User: How can a binder grip a mostly helical surface where exposed leucines and a tyrosine lie among charged side chains? The target is a GNAT family acetyltransferase from Micrococcales.

Target: MQHDIVLGAHDVTLVPLGYEHAAALLALVDDDLWAGLSTPRPRTTADVELMVLRAWESPTRWSFAVLDARTGEVRGSTSLYEVDRDHRRAVVGLTFYGRRWWGGATNPATKLALLGHAFDGWGLHRVALRVDPANVRSVAAVERLGGVREGLLRGHRTTPDGATADSLSFSILSSEWPDVRAGLERRLTGGPLPTPLSAAPALAAATPEPRSTLQPA

Starting 90-residue minibinder: MNKIEIIEQFSELFKEELKNMSKEEKEELRKDPEAFIEKFIKRGFNKFKDFSDFLFSLSDSEKSRFEKNLRRILLSLYRDEQEEEEEKEK

Modelled complex:
């Protein structure tokens, strides 16, 4: 979707992913970061711009650039995808950040903004998260966030090297969101919100591990 | 064919064009990349029926958006190639 949604939480602003972000996003990518993803590593600005265009042409994907709220520096990208407003569900993922942002507030603030929009803005009933089951830190992070394990999706995706891989599915329901939000707020508490906007409730952090999320099938 | 598949095929054709251009074509491209790319796109639609059939299946607004995105991607391919050549000359 080519959309106009802007979100903010603590020290991040999420803006619609566009071509203007491609060079900065490319500069964040290296082999170690991309090893946890399911698509070939982008090598050029044109490669990232094609990724942007794929996101725009998807009728069920809302993709964002994650910006530093103070400076506008591109920190990474994330998405709501497999969005189904009729069945009130989505998936959070397709997420990566530059290495300097790992283990800090970027991912938890980003989750706060996205989950706040999904549950409080769109009134969704369910948000899923999918992780590589071999990534034990990401598994622990989603469970700590309050994600409920639903099961293993056998042969769900293809890795960058062409192998078949499983995905581990978790979900958060709308009835669980107030507790998840409160947990995220506590982890991010230590000062006032970084933006003057009407604050969406801030969300607690995921693990400090790299934001490698599984591609949807 | 869908929009992405056609843009990918145009991208491969343009990469090959960049490798095989005459000295005069290289100078034309350097002087006005956008004009050169517009001519390249027009030639592609004239040459390949599947490309022109897809384009004619679009509304005027969809066609305008598609052509804009195609021009953007091909311009980025040219700029990426120029950056690579500059790095090799260092």
């Amino acid at each position: 979707m080519q959309h106009d949604i802007v979100l903010g939480a603590h020290d991040v602003t999420l803006v619609p992913l566009g071509y203007e972000h491609a060079a900065a996003l490319l500069a964040l990518v290296d082999d170690d970061l991309w090893a946890g993803l399911s698509t070939p590593r982008p090598r050029t600005t044109a490669d990232v711009e094609l990724m942007v265009l794929r996101a725009w042409e998807s009728p069920t994907r809302w993709s964002f650039a994650v910006l530093d709220a103070r400076t506008g520096e591109v920190r990474g990208s994330t998405s709501l995808y497999e969005v189904d407003r009729d069945h009130r569900r989505a998936v959070v993922g397709l997420t990566f950040y530059g290495r300097r942002w790992w283990g800090g507030a970027t991912n938890p603030a980003t989750k706060l903004a996205l989950l706040g929009h999904a549950f409080d803005g769109w009134g969704l009933h369910r948000v899923a998260l999918r992780v590589d089951p071999a990534n034990v830190r990401s598994v622990a992070a989603v469970e700590r966030l309050g994600g409920v394990r639903e099961g293993l999706l056998r042969g769900h995706r293809t890795t960058p090297d062409g192998a078949t891989a499983d995905s581990l599915s978790f979900s958060i329901l709308s009835s669980e969101w107030p507790d998840v939000r409160a947990g995220l707020e506590r982890r991010l508490t230590g000062g006032p919100l970084p933006t003057p906007l009407s604050a969406a409730p801030a969300l607690a952090a995921a693990t400090p591990e790299p934001r490698s999320t599984l591609q949807p099938a | 064919m869908n929009k992405i598949e056609i843009i990918e095929q145009f991208s491969e054709l343009f990469k090959e064009e960049l490798k095989n251009m005459s000295k005069e074509e290289k100078e034309e491209l350097r002087k006005d990349p956008e004009a050169f790319i517009e001519k390249f796109i027009k030639r592609g639609f004239n040459k390949f029926k599947d490309f022109s059939d897809f384009l004619f299946s679009l509304s005027d607004s969809e066609k305008s958006r598609f052509e804009k995105n195609l021009r953007r991607i091909l311009l980025s391919l040219y700029r990426d190639e120029q950056e690579e050549e500059e790095e090799k000359e260092k």

Advisor: It has to cover nonpolar surface while giving partners to the polar groups it takes away from water. All structures and binding effects here are computed, not measured.

User: In binder helix 1, K3 salt-bridges target E57, while K15 has no steady partner. Do K3L and K15R sacrifice binding strength?

Advisor: No, predicted strength improves, making this candidate the incumbent. L3 lies against target L53 and E57, R15 pairs with target D47, and binder R65 takes over the E57 salt bridge. Better nonpolar cover, added charge pairing or both may help.

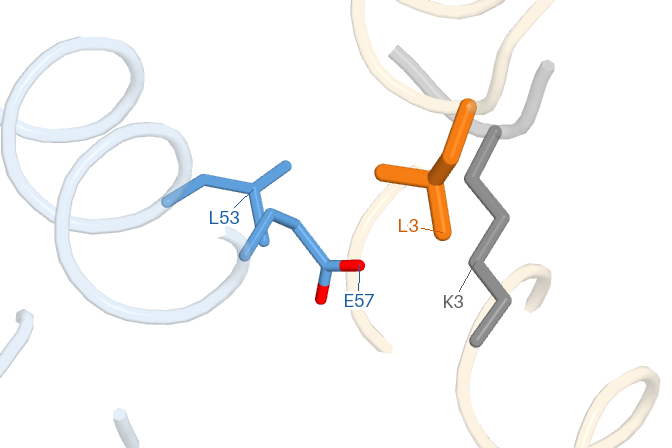
K3L beside target L53 and E57, with the old side chain gray, the new orange and target residues blue. In every panel, a dashed line is a polar contact in that particular model; only those that persist from model to model count as bonds in the text.

User: In helix 5, R65 pairs with target E57 and I73 touches target L50. Are R65L and I73F favourable or unfavourable?

Advisor: Strongly unfavourable in the prediction, which finds no reliable bound arrangement. Losing the salt bridge or crowding the interface with a ring could be responsible.

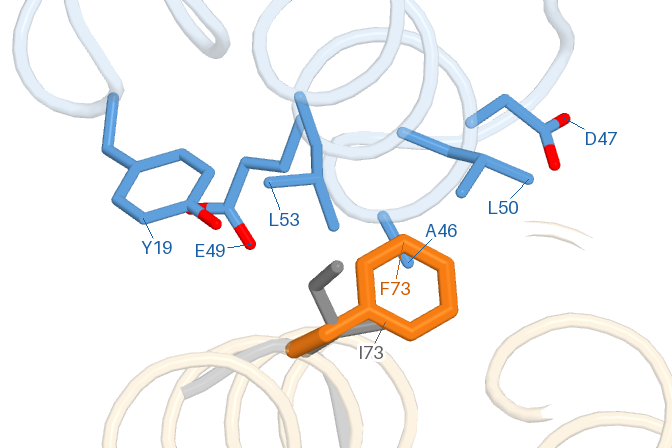
I73F overlaid on the earlier pose, near target Y19, E49, L50 and L53.

User: R15 pairs with target D47; R72, in helix 5, touches target Y19 and salt-bridges E49. Are R15A and R72Q likely to make the binder stickier?

Advisor: No, it is predicted to be less sticky. A15 loses contact, while Q72 still touches target Y19 and hydrogen-bonds to E49. The lost salt bridges may explain the cost.

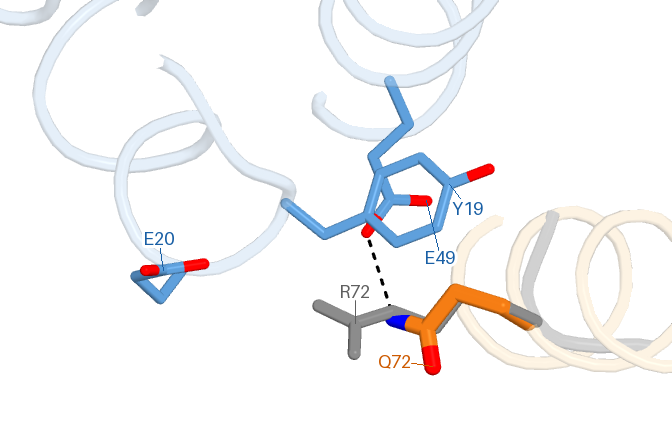
R72Q beside target Y19, E20 and E49.

User: R65 and R72 pair with target E57 and E49. Is binding preserved, improved or reduced following R65Y and R72H?

Advisor: Predicted binding improves, and this becomes the incumbent. Y65 hydrogen-bonds to target Q2 and E57; H72 rests on target Y19 and hydrogen-bonds to E49. Apparently these glutamates accept polar rings in place of arginines.

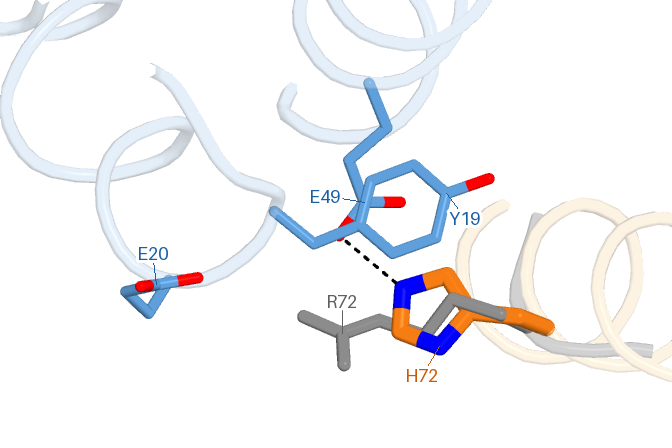
R72H beside target Y19, E20 and E49.

User: In helix 5, N69 hydrogen-bonds to target Y19 and touches L53, while L77 meets target A46. With N69M and L77H, does the binder hold on differently?

Advisor: Yes, its modelled hold weakens. M69 reaches target W56 but gives up the hydrogen bond, and H77 puts a polar ring against target A46. Either could be costly.

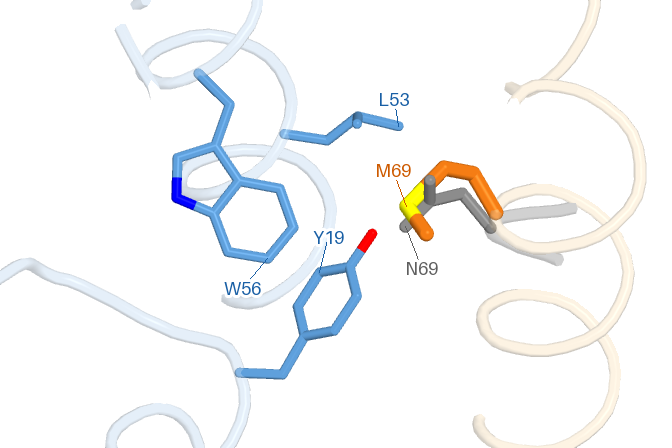
N69M among target Y19, L53 and W56.

User: In helix 1, I4 touches target L53, R54 and E57, and E8 salt-bridges that arginine. Do I4Y and E8K sacrifice strength?

Advisor: No, predicted strength is about the same, so the incumbent stays. Y4 adds contact with target L50, which K8 only grazes. The larger ring may offset the lost salt bridge.

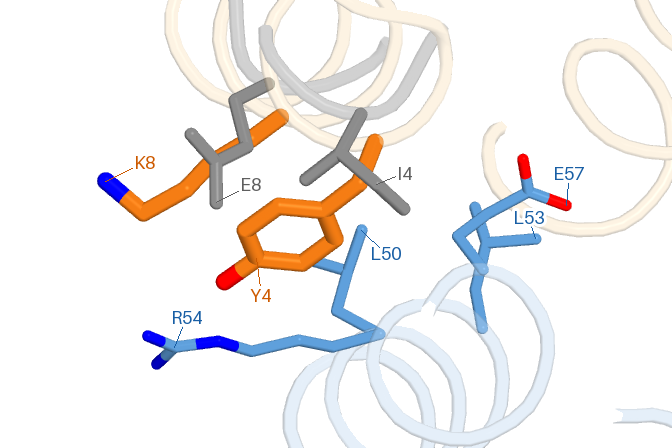
I4Y and E8K beside target L50, L53, R54 and E57.

User: Is E8K with Y65K favourable or unfavourable? The old residues engage target R54, and target Q2 and E57, respectively.

Advisor: Unfavourable, as computed. K8 touches target L50 but sits near positive R54, and K65 finds no lasting partner. Repulsion and lost hydrogen bonds are plausible causes.

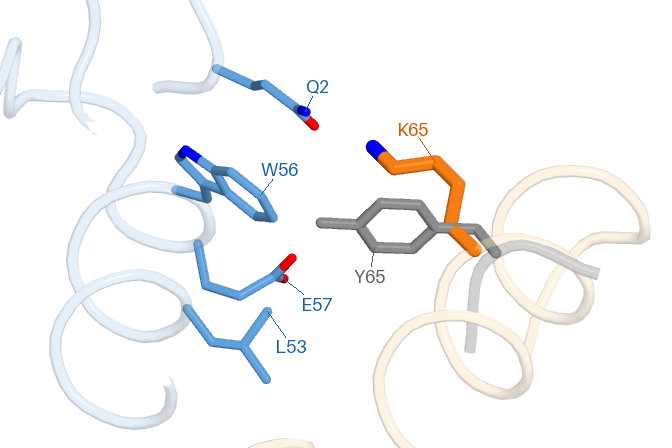
Y65K near target Q2, L53, W56 and E57.

User: Y65 hydrogen-bonds to target Q2 and E57, and N69 to target Y19. Would Y65M and N69Q make the binder stickier?

Advisor: No, far less sticky by prediction. M65 disengages, although Q69 keeps the bond to target Y19 and reaches W56. Losing tyrosine's bonds may matter, but the contacts don't explain so large a drop.

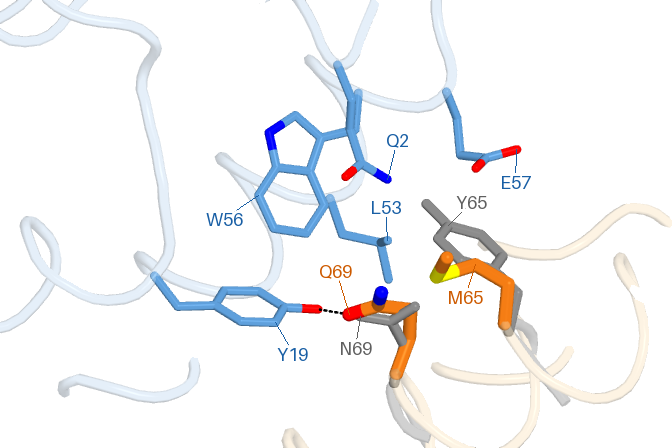
N69Q and Y65M near target Q2, Y19, L53, W56 and E57.

User: Replacing those same hydrogen-bonding residues, do Y65M and N69R preserve, improve or reduce binding?

Advisor: They reduce predicted binding. M65 only brushes target E57. R69 leaves target Y19 but bonds to Q2 and E57, perhaps partly replacing the binder's tyrosine, since this candidate suffers less than the glutamine version.

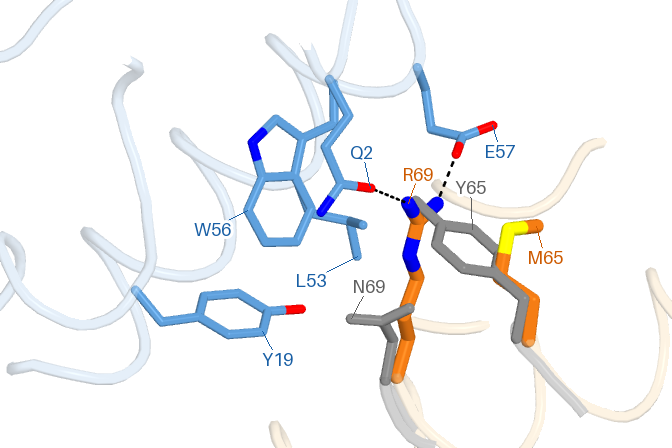
N69R and Y65M near target Q2, Y19, L53, W56 and E57.

User: E8 and R15 pair with target R54 and D47. Do E8W and R15H alter the binder's hold?

Advisor: Yes, it is expected to loosen. W8 leans on target L50, and H15 makes no stable contact. The ring's packing seemingly cannot repay the lost salt bridges.

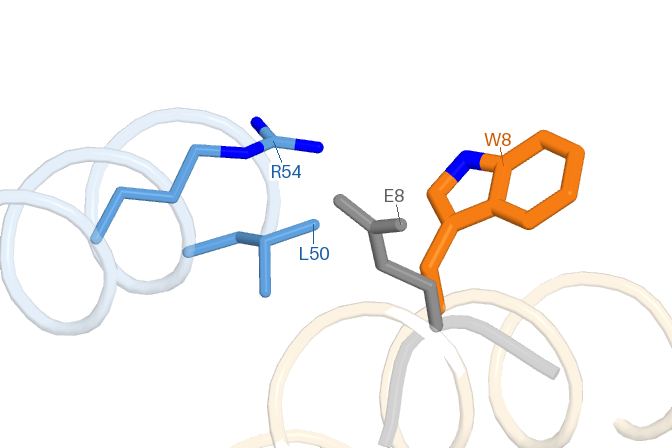
E8W beside target L50 and R54.

User: Binder G44, in helix 3, has no steady target contact; S76, in helix 5, touches target A46 and hydrogen-bonds to E49. Do G44M and S76T sacrifice strength?

Advisor: No, computed strength improves, and both changes enter the incumbent. T76 keeps the hydrogen bond while nestling against target T45, A46 and E49. Its extra methyl may improve the fit, though M44, still off the interface, could help through the fold.

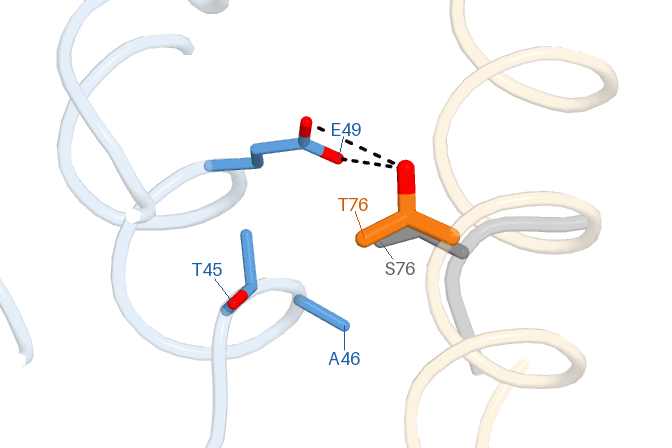
S76T beside target T45, A46 and E49.

User: Neither S11 in helix 1 nor Q82 in helix 5 steadily touches the target. Are S11V and Q82L favourable or unfavourable?

Advisor: Neither; the prediction looks neutral, and the incumbent stays. V11 reaches target L50 without evident benefit, and L82 remains unengaged.

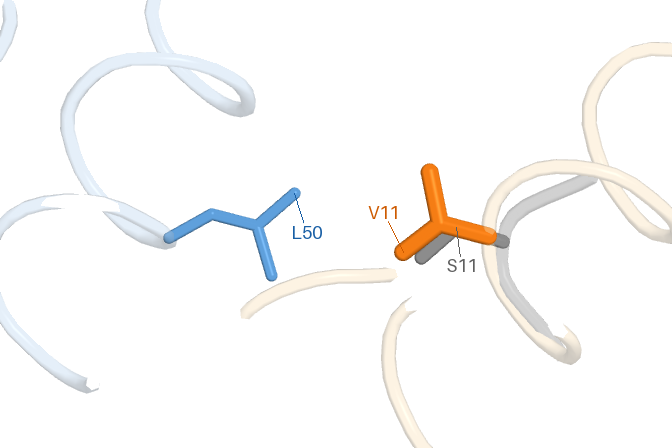
S11V beside target L50.

User: I4 rests on target L53, R54 and E57; Y78, in helix 5, has no regular target partner. Are I4Y and Y78L likely to add stickiness?

Advisor: No, predicted binding is far poorer, with no trustworthy placement. I4Y is tolerated alongside E8K, so Y78L may be disturbing the binder's fold, but no candidate isolates it.

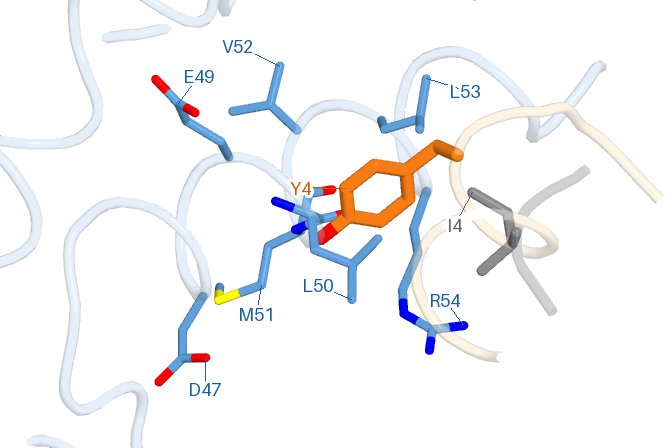
I4Y overlaid on the earlier pose, near target L50, L53 and R54.

User: T76 hydrogen-bonds to target E49. D80, further along helix 5, bonds to target T44 and T45 and the backbone of T45 and A46. How does binding fare following T76I and D80N?

Advisor: It is sharply reduced in the prediction, leaving no dependable complex. Isoleucine lacks the hydroxyl, and asparagine lacks the negative charge that suits backbone amides at a helix's start. Either loss could matter.

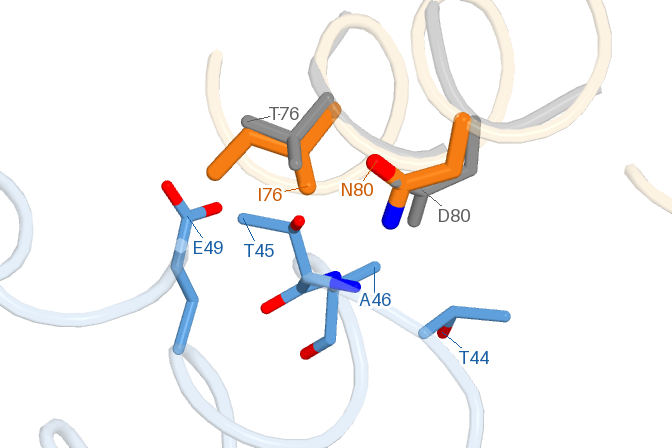
T76I and D80N overlaid on the earlier pose, near target T44, T45, A46 and E49.

User: Binder F45 in helix 3 and E62 in helix 5 lack steady target contacts. With F45L and E62R, is the hold any different?

Advisor: Not really, as modelled, so neither is kept. R62 salt-bridges target E57, while L45 stays off the interface. That glutamate already has a partner in binder Y65, perhaps limiting the gain.

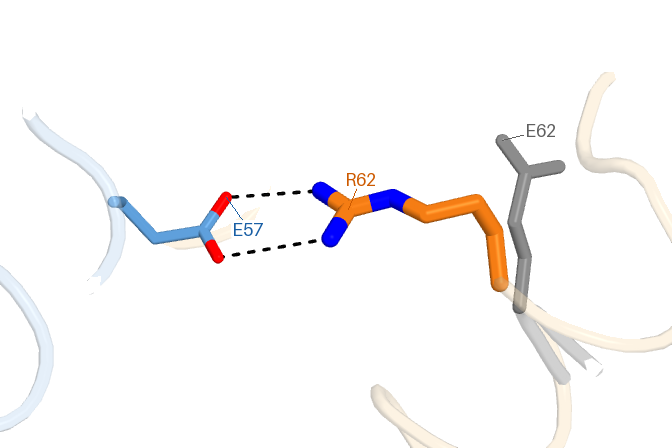
E62R beside target E57.

User: P33, in helix 3, also has no lasting target contact. Does P33A with E62R sacrifice strength?

Advisor: No, predicted strength is preserved, and the incumbent stands. A33 stays unengaged, and R62 again pairs with target E57, possibly gaining little over contact with water.

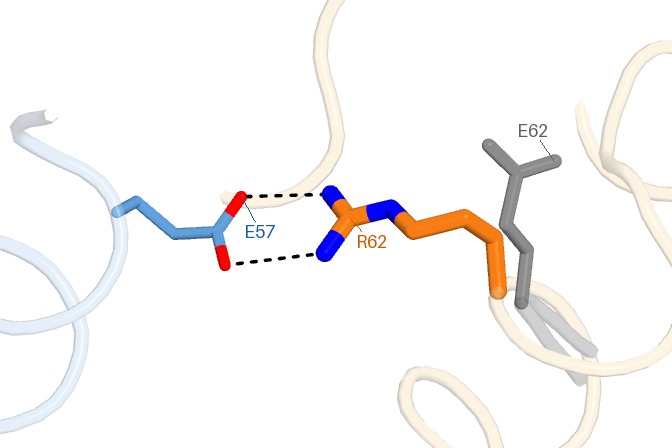
E62R with target E57.

User: E25 in helix 2, like binder F45, has no steady target partner. Are E25Q and F45L favourable or unfavourable?

Advisor: Neither; they compute as neutral and are not kept. Both new residues remain off the interface, which probably explains the tolerance.

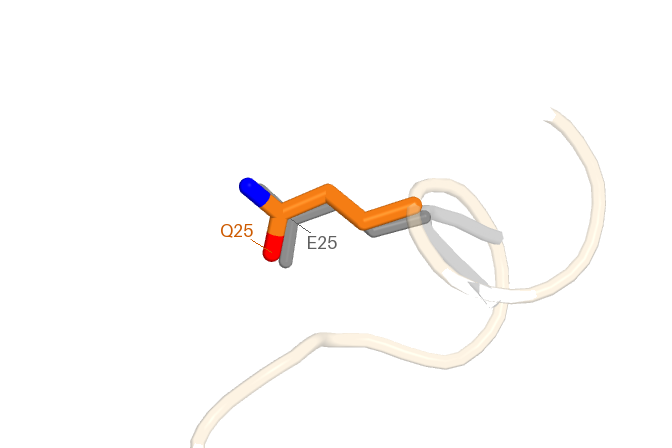
E25Q with the old binder overlaid on the new pose and no target residue close enough to draw.

User: Which design is best overall, and what does this target want?

Advisor: The best carries K3L, K15R, G44M, R65Y, R72H and S76T, and is predicted to bind far better than the start.

Final design: MNLIEIIEQFSELFREELKNMSKEEKEELRKDPEAFIEKFIKRMFNKFKDFSDFLFSLSDSEKSYFEKNLRHILLTLYRDEQEEEEEKEK

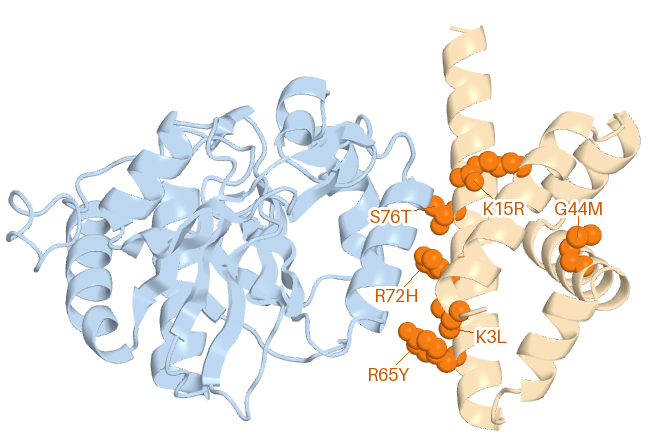
The final complex, with the target pale blue, the binder pale orange and changed side chains as orange spheres.

The predictions favour a nonpolar centre with matched polar partners around it, carried by binder helices 1 and 5. Aliphatic L3, I4 and I73 cover target L53, L50 and Y19, while acidic E8 and basic R15 meet target R54 and D47. Polar rings at binder positions 65 and 72 bond to target E57 and E49, and the short amide of N69 bonds to target Y19. Binder T76 offers a hydroxyl with close packing, and D80 a carboxylate at the start of the target helix.

The predictions discourage trading these polar partners for nonpolar bulk, and show little reward for extra contacts from binder positions 11 and 62. Enlarging binder I73 or replacing Y78 also warrants caution. Because the changes come in pairs, these preferences for single positions remain inferences.